A lone tryptophan marked the binding site on the target, an SCP domain-containing protein from Pentapetalae. It lay in a loop joining a helix to a strand, and the binder facing it was a 63-residue minibinder with one strand and two helices. All structures were computed, and each swap's effect was inferred from those predictions rather than measured.

Target sequence: MEMCKISLAVFCLLCGPYGENLAGSIGDVSGTRAVQLWVSEKADYNYNSNSCAPGKVCGHYTQVVWRNSVRIGCAKVRCSTSGTFITCNYAPPGNYVGQRPY

Starting binder: QPEVEVRALSDEEMEGVLREIERFNREDVPPSAPEVAERLAKLLRHWKPARQAAIDRLAAALQ

Structure prediction before any mutation:
Amino acid sequence: MEMCKISLAVFCLLCGPYGENLAGSIGDVSGTRAVQLWVSEKADYNYNSNSCAPGKVCGHYTQVVWRNSVRIGCAKVRCSTSGTFITCNYAPPGNYVGQRPY
Amino acid sequence: QPEVEVRALSDEEMEGVLREIERFNREDVPPSAPEVAERLAKLLRHWKPARQAAIDRLAAALQ
Repeated sequence: MEMCKISLAVFCLLCGPYGENLAGSIGDVSGTRAVQLWVSEKADYNYNSNSCAPGKVCGHYTQVVWRNSVRIGCAKVRCSTSGTFITCNYAPPGNYVGQRPY
Repeated sequence: QPEVEVRALSDEEMEGVLREIERFNREDVPPSAPEVAERLAKLLRHWKPARQAAIDRLAAALQ
């Protein structure tokens, strides 16, 4: 199944860089569902080591809870042939290597 | 080539997003540090202006 291309243009060039979370579905996907999917990664995140379980991804969760990210904007992106995505953009961006989300 | 349409989430949809983040922050993020609560309060105060401007520029960039 081929995903619709989501380019770097999703970031706001005049608003500065953003952190970004994406969630996609062949059918529709709500912003609430997207958040649920992103925060489900907490189950694999180890705060004491600031690491993710081997073979897993935790970066959506850590961006949601990132201590410095105080602005958020979201959009729905519809691809005519590939389904729907929710994108949420965060400012300031989070997920800096070596930093804890909280 | 596939059409790509971008639409800002409505105010109602964004309220759902923010409410789910708030719920998760309250119930599942330990410890409940003051920094997290302050972050959520700032996010709630500013989301509309940042959301609208950022989304409008994203939509324009994709056209």

## Mutant 1

The first swaps were E5H and I21A. On the binder's strand, E5 paired backbones with target R78, while I21, in the first helix, rested against target V35 and V64. Introducing both sharply lowered predicted affinity, and no reliable bound arrangement emerged. Alanine probably left the valines poorly covered, although E5H may have contributed.

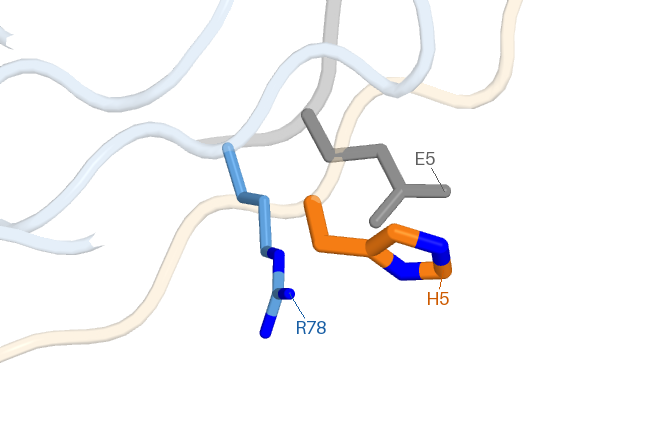
E5H beside target R78, with the old side chain gray, the new one orange and target residues blue. The close-ups each come from a single predicted structure, whose polar contacts are dashed; the text goes by what most predictions agree on, which may be fewer bonds.

## Mutant 2

E5R, R7A, L9Y and M14E came together. Binder E5, R7 and L9 made backbone hydrogen bonds with target R78, K76 and C74, respectively, and binder M14 also touched that cysteine. Carrying these swaps, the binder formed a far weaker modelled interaction than the working design. Its position became uncertain, perhaps because tyrosine's bulk and glutamate's charge disturbed the packing around target C74.

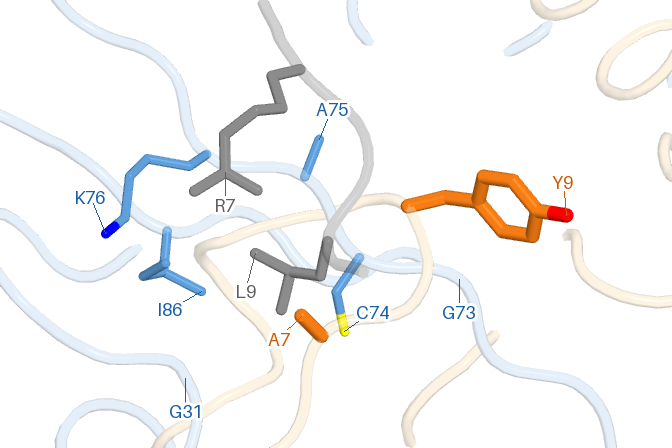
L9Y and R7A, laid onto the earlier pose, near target C74, A75 and K76.

## Mutant 3

A8V altered a strand residue grazing target C74 and A75, and L43E replaced a second-helix leucine lying against target V70 and I72. In predicted binding, this mutant was impaired. Binder V8 remained peripheral, while E43 formed a salt bridge with target R71 and the binder shifted. The charge pair apparently could not replace the hydrophobic contact.

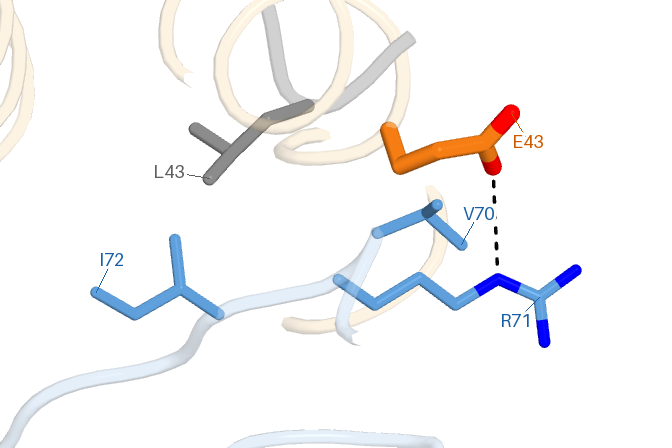
L43E with target V70, R71 and I72.

## Mutant 4

R39K and A54V both lay in the second helix. Binder R39 hydrogen-bonded to the backbone of target V64, W66 and S69, around the tryptophan loop, whereas A54 had no consistent partner. This binder was predicted to bind more strongly than the working design, and replaced it. Its K39 kept those bonds and added packing against target V65 and W66, while its V54 reached target N89. Either closer fit could explain the gain.

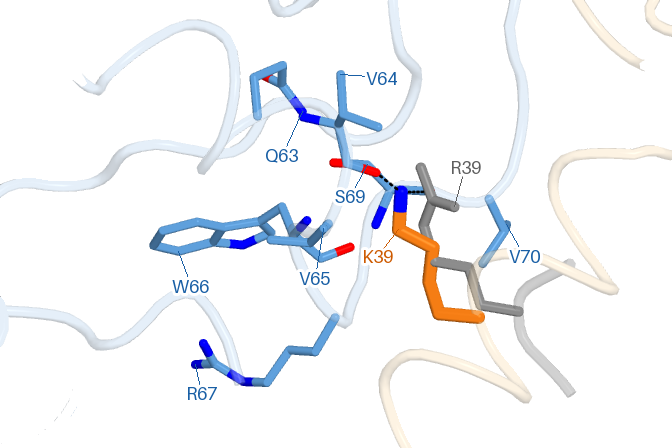
R39K among target V64, V65, W66, R67 and S69.

## Mutant 5

L9I changed the loop residue that bonded to target C74's backbone and covered C74, A75 and K76; W47I changed a second-helix residue that only brushed target I72. Introducing the pair greatly reduced computed affinity, leaving no dependable placement. Isoleucine branches nearer the backbone and may have fitted badly, or the tryptophan may have supported the binder's own fold.

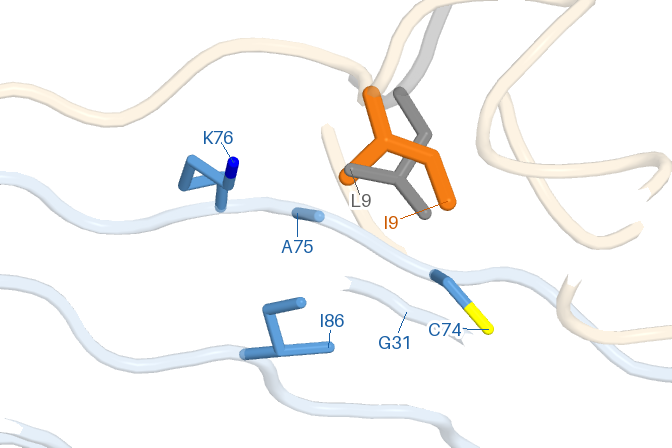
L9I near target C74, A75, K76 and I86.

## Mutant 6

L43M was paired with W47L. Binder L43 now contacted target V70, R71, I72 and Y90, while W47 skimmed the same isoleucine. With these swaps, the modelled interaction was weaker than the working design's. Yet binder M43 gained a backbone hydrogen bond with target V70, and L47 settled against target I72. Some packing on target V64 and V65 disappeared, but the contacts did not clearly explain the decline.

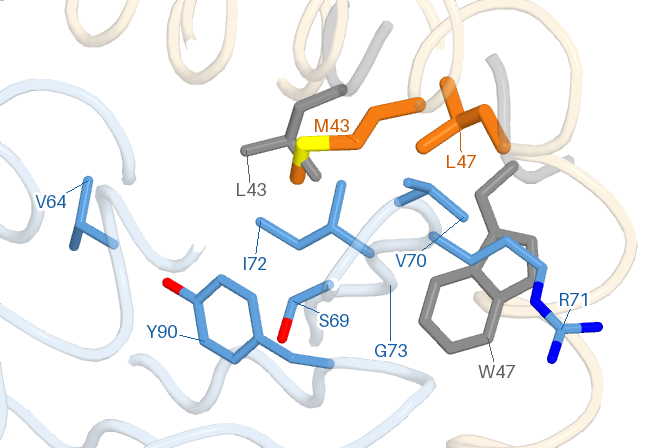
L43M and W47L with target V70, I72 and Y90.

## Mutant 7

V6D replaced a strand valine touching target V77, and L43D replaced the leucine against target V70, R71, I72 and Y90. Predicted binding was severely impaired, and no trustworthy complex formed. Both swaps put charge at largely nonpolar contacts, where shedding water was probably costly.

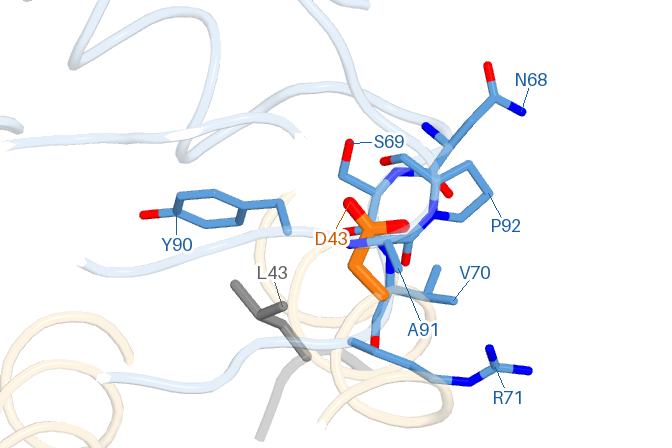
L43D, laid onto the earlier pose, near target V70, R71 and Y90.

## Mutant 8

This mutant combined R7E, F24H, W47R and V54A. Binder R7 paired with the like-charged target K76, and first-helix F24 covered target V39, K42 and Y61. Binder W47 grazed target I72, and V54 met target N89. The mutant was expected to bind more weakly than the working design. Its E7 gained a salt bridge to target R78, but H24 retained only target V39, R47 stayed marginal and A54 scarcely reached the target. Lost packing plausibly outweighed the better charge match.

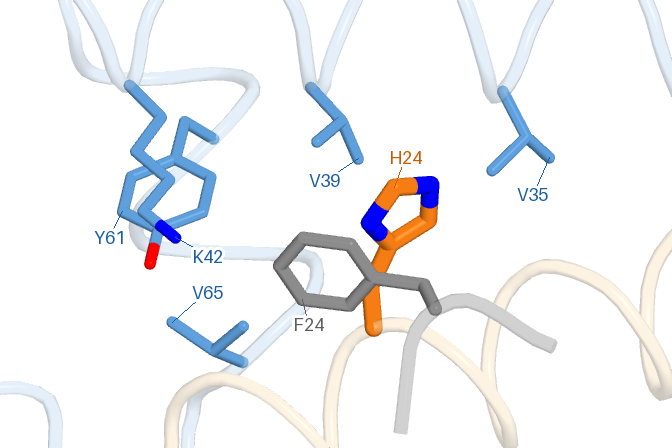
F24H facing target V39, K42 and Y61.

## Mutant 9

K39L and R57V changed two second-helix residues: the lysine bonded to target V64, W66 and S69, and an arginine against target C15 and Y18. Introducing them cut predicted affinity steeply, and the binder could not be placed reliably. Leucine's side chain cannot donate hydrogen bonds to the loop's carbonyls, a likely cause, though R57V was not tested separately.

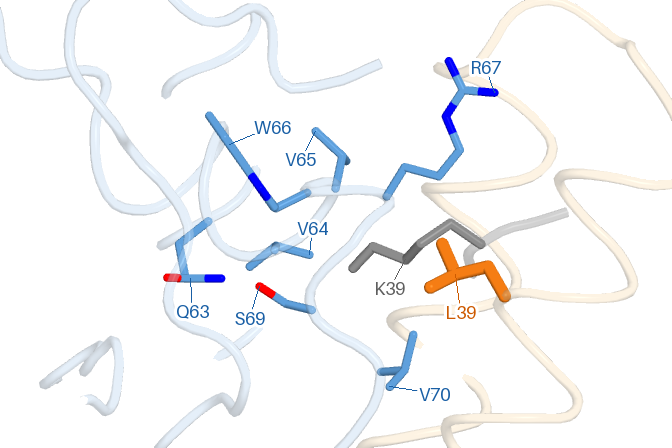
K39L beside target V64, W66 and S69.

## Mutant 10

R7E and L43M returned alongside P31L and A50D. Binder R7 lay by target K76 and L43 on the patch around target V70; neither loop residue P31 nor second-helix A50 had a steady contact. Carrying all four, the binder formed a stronger computed interaction and became the working design.

Binder E7 and D50 made salt bridges with target R78 and R71, respectively. Binder L31 leaned on target R67, and M43 bonded backbone to backbone with target V70 while still covering V70 and I72. Complementing the target's arginines probably helped, but no single swap could be credited.

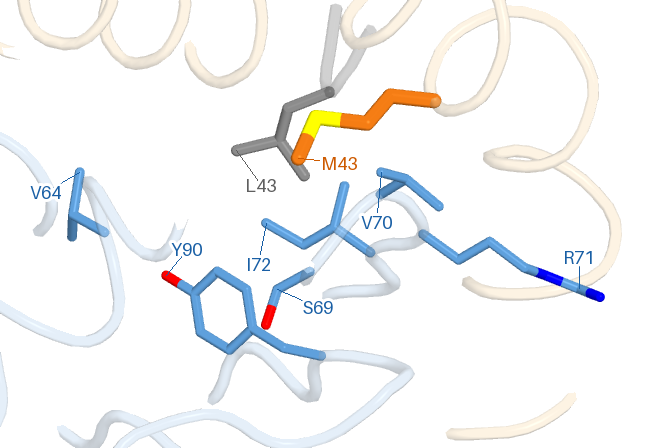
L43M against target V70, R71 and I72.

## Mutant 11

E3D shortened a loop residue whose backbone paired with target S80, and I55L altered a second-helix residue just reaching target A75. In predicted binding, the mutant was essentially unchanged, and it was not kept. Binder D3 preserved the pairing and added another hydrogen bond to target S80, while L55 remained peripheral, suggesting that both positions tolerated similar side chains.

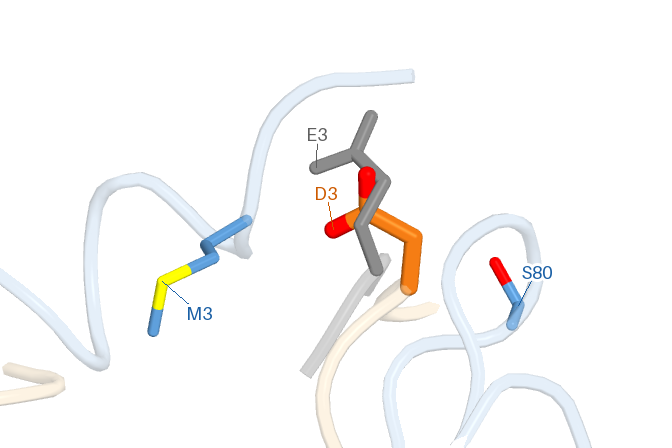
E3D near target M3 and S80.

## Mutant 12

E5I, E7D, E13L and V17L spanned the strand and first helix. Binder E5 and E7 paired with target R78 and K76, with E7 also salt-bridging that arginine. Binder E13 and V17 touched target G31, the former through a hydrogen bond too. This binder was predicted to bind far more weakly than the working design and had no settled position. Aspartate's shorter reach or crowding at the glycine could have been responsible, among other possibilities.

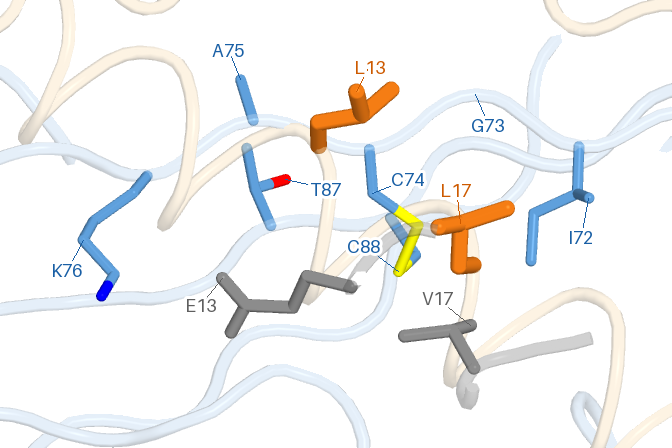
E13L and V17L, laid onto the earlier pose, near target I72, C74 and K76.

## Mutant 13

K42E reversed the charge of a second-helix residue resting on target V70, and I55A trimmed the isoleucine grazing target A75. Introducing both raised predicted affinity, and they were carried forward. Local contacts were unchanged and offered no explanation. Farther away, binder V6 regained target V77, and binder L9 recovered its backbone bond to target C74 and reached target I86, so the strand may have seated better.

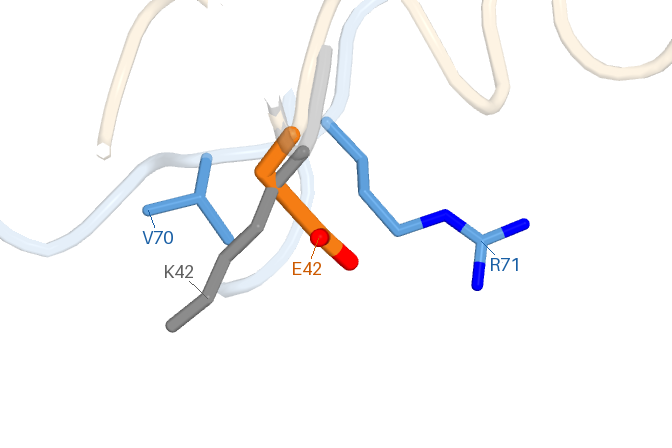
K42E beside target V70 and R71.

## Mutant 14

V4I and V6Y enlarged strand residues touching target M3 and V77. In the second helix, H46D replaced a histidine against target R71, and L62R a leucine brushing target I6. With all four, the modelled interaction was much weaker than the working design's, and its geometry was unresolved. The larger strand residues may have hindered pairing, though the new charges could also have mattered.

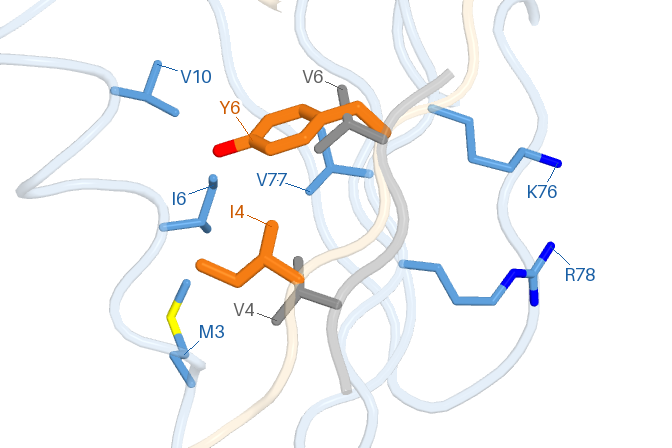
V4I and V6Y near target M3, I6 and V77.

## Mutant 15

K39F and E42L replaced two binder residues contacting target V70, with the lysine also hydrogen-bonded to target W66's backbone. Computed binding was heavily impaired, without a credible bound structure. As with K39L, losing a hydrogen-bond donor beside the loop was a plausible but unisolated cause.

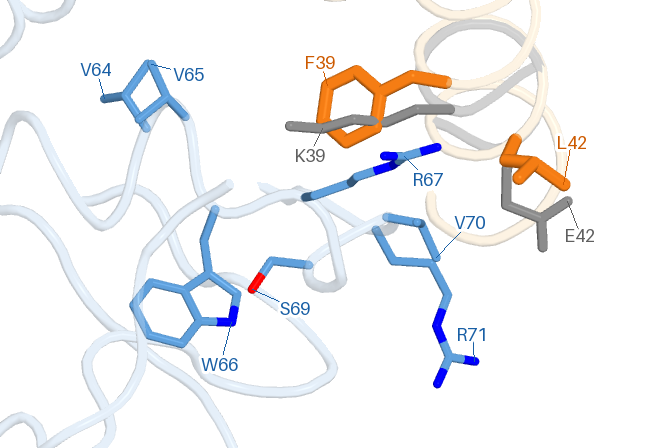
K39F and E42L with target W66, S69 and V70.

## Mutant 16

F24Y added a hydroxyl to the ring now lying on target V35 and V39, and V36I enlarged a second-helix residue lacking a consistent target contact. This binder was expected to bind about as strongly as the working design, which was retained. Its Y24 covered the same valines and I36 gained no partner, suggesting that the ring's packing was preserved.

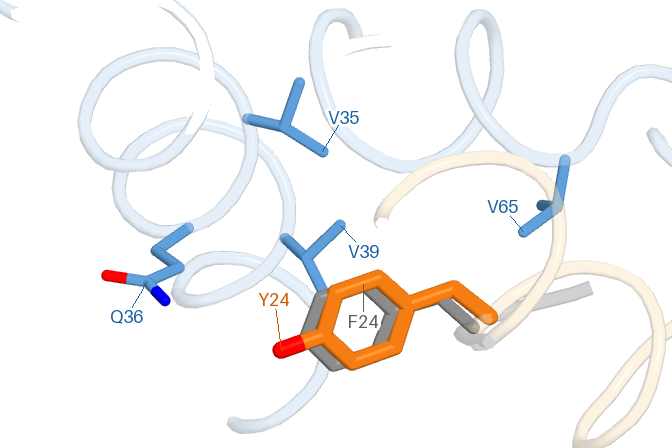
F24Y over target V35 and V39.

## The resulting design

The best design was mutant 13, predicted to bind far better than the start. It carried R7E, P31L, R39K, K42E, L43M, A50D, A54V and I55A.

Final binder: QPEVEVEALSDEEMEGVLREIERFNREDVPLSAPEVAEKLAEMLRHWKPDRQAVADRLAAALQ

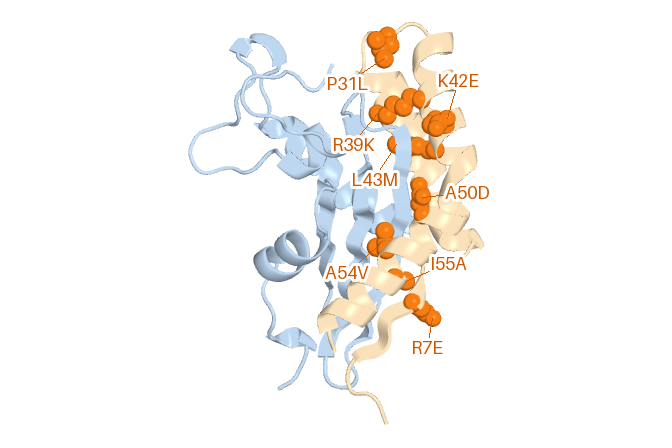
The final complex, with the target pale blue, the binder pale orange and side chains differing from the start as orange spheres.

The predictions favored a binder whose positions 3, 5, 7 and 9 paired backbones with target S80, R78, K76 and C74, supported by nonpolar V4, V6, L9 and M14 on the binder. Binder V17, I21 and a phenylalanine or tyrosine at 24 covered the target helix around V35. They also favored a positive hydrogen-bond donor at binder position 39 for the tryptophan loop, leucine or methionine at 43, valine at 54, and acids at 7 and 50 facing target R78 and R71.

Predicted binding fell in mutants with acids at binder positions 6, 14 or 43, nonpolar residues at 39, or replacements of binder E5, L9 or W47. Because every mutant combined swaps, these preferences remained inferences. Overall, the predictions favored adding charge pairs while keeping the hydrophobic contacts and backbone hydrogen bonds, and disfavored trading one for the other.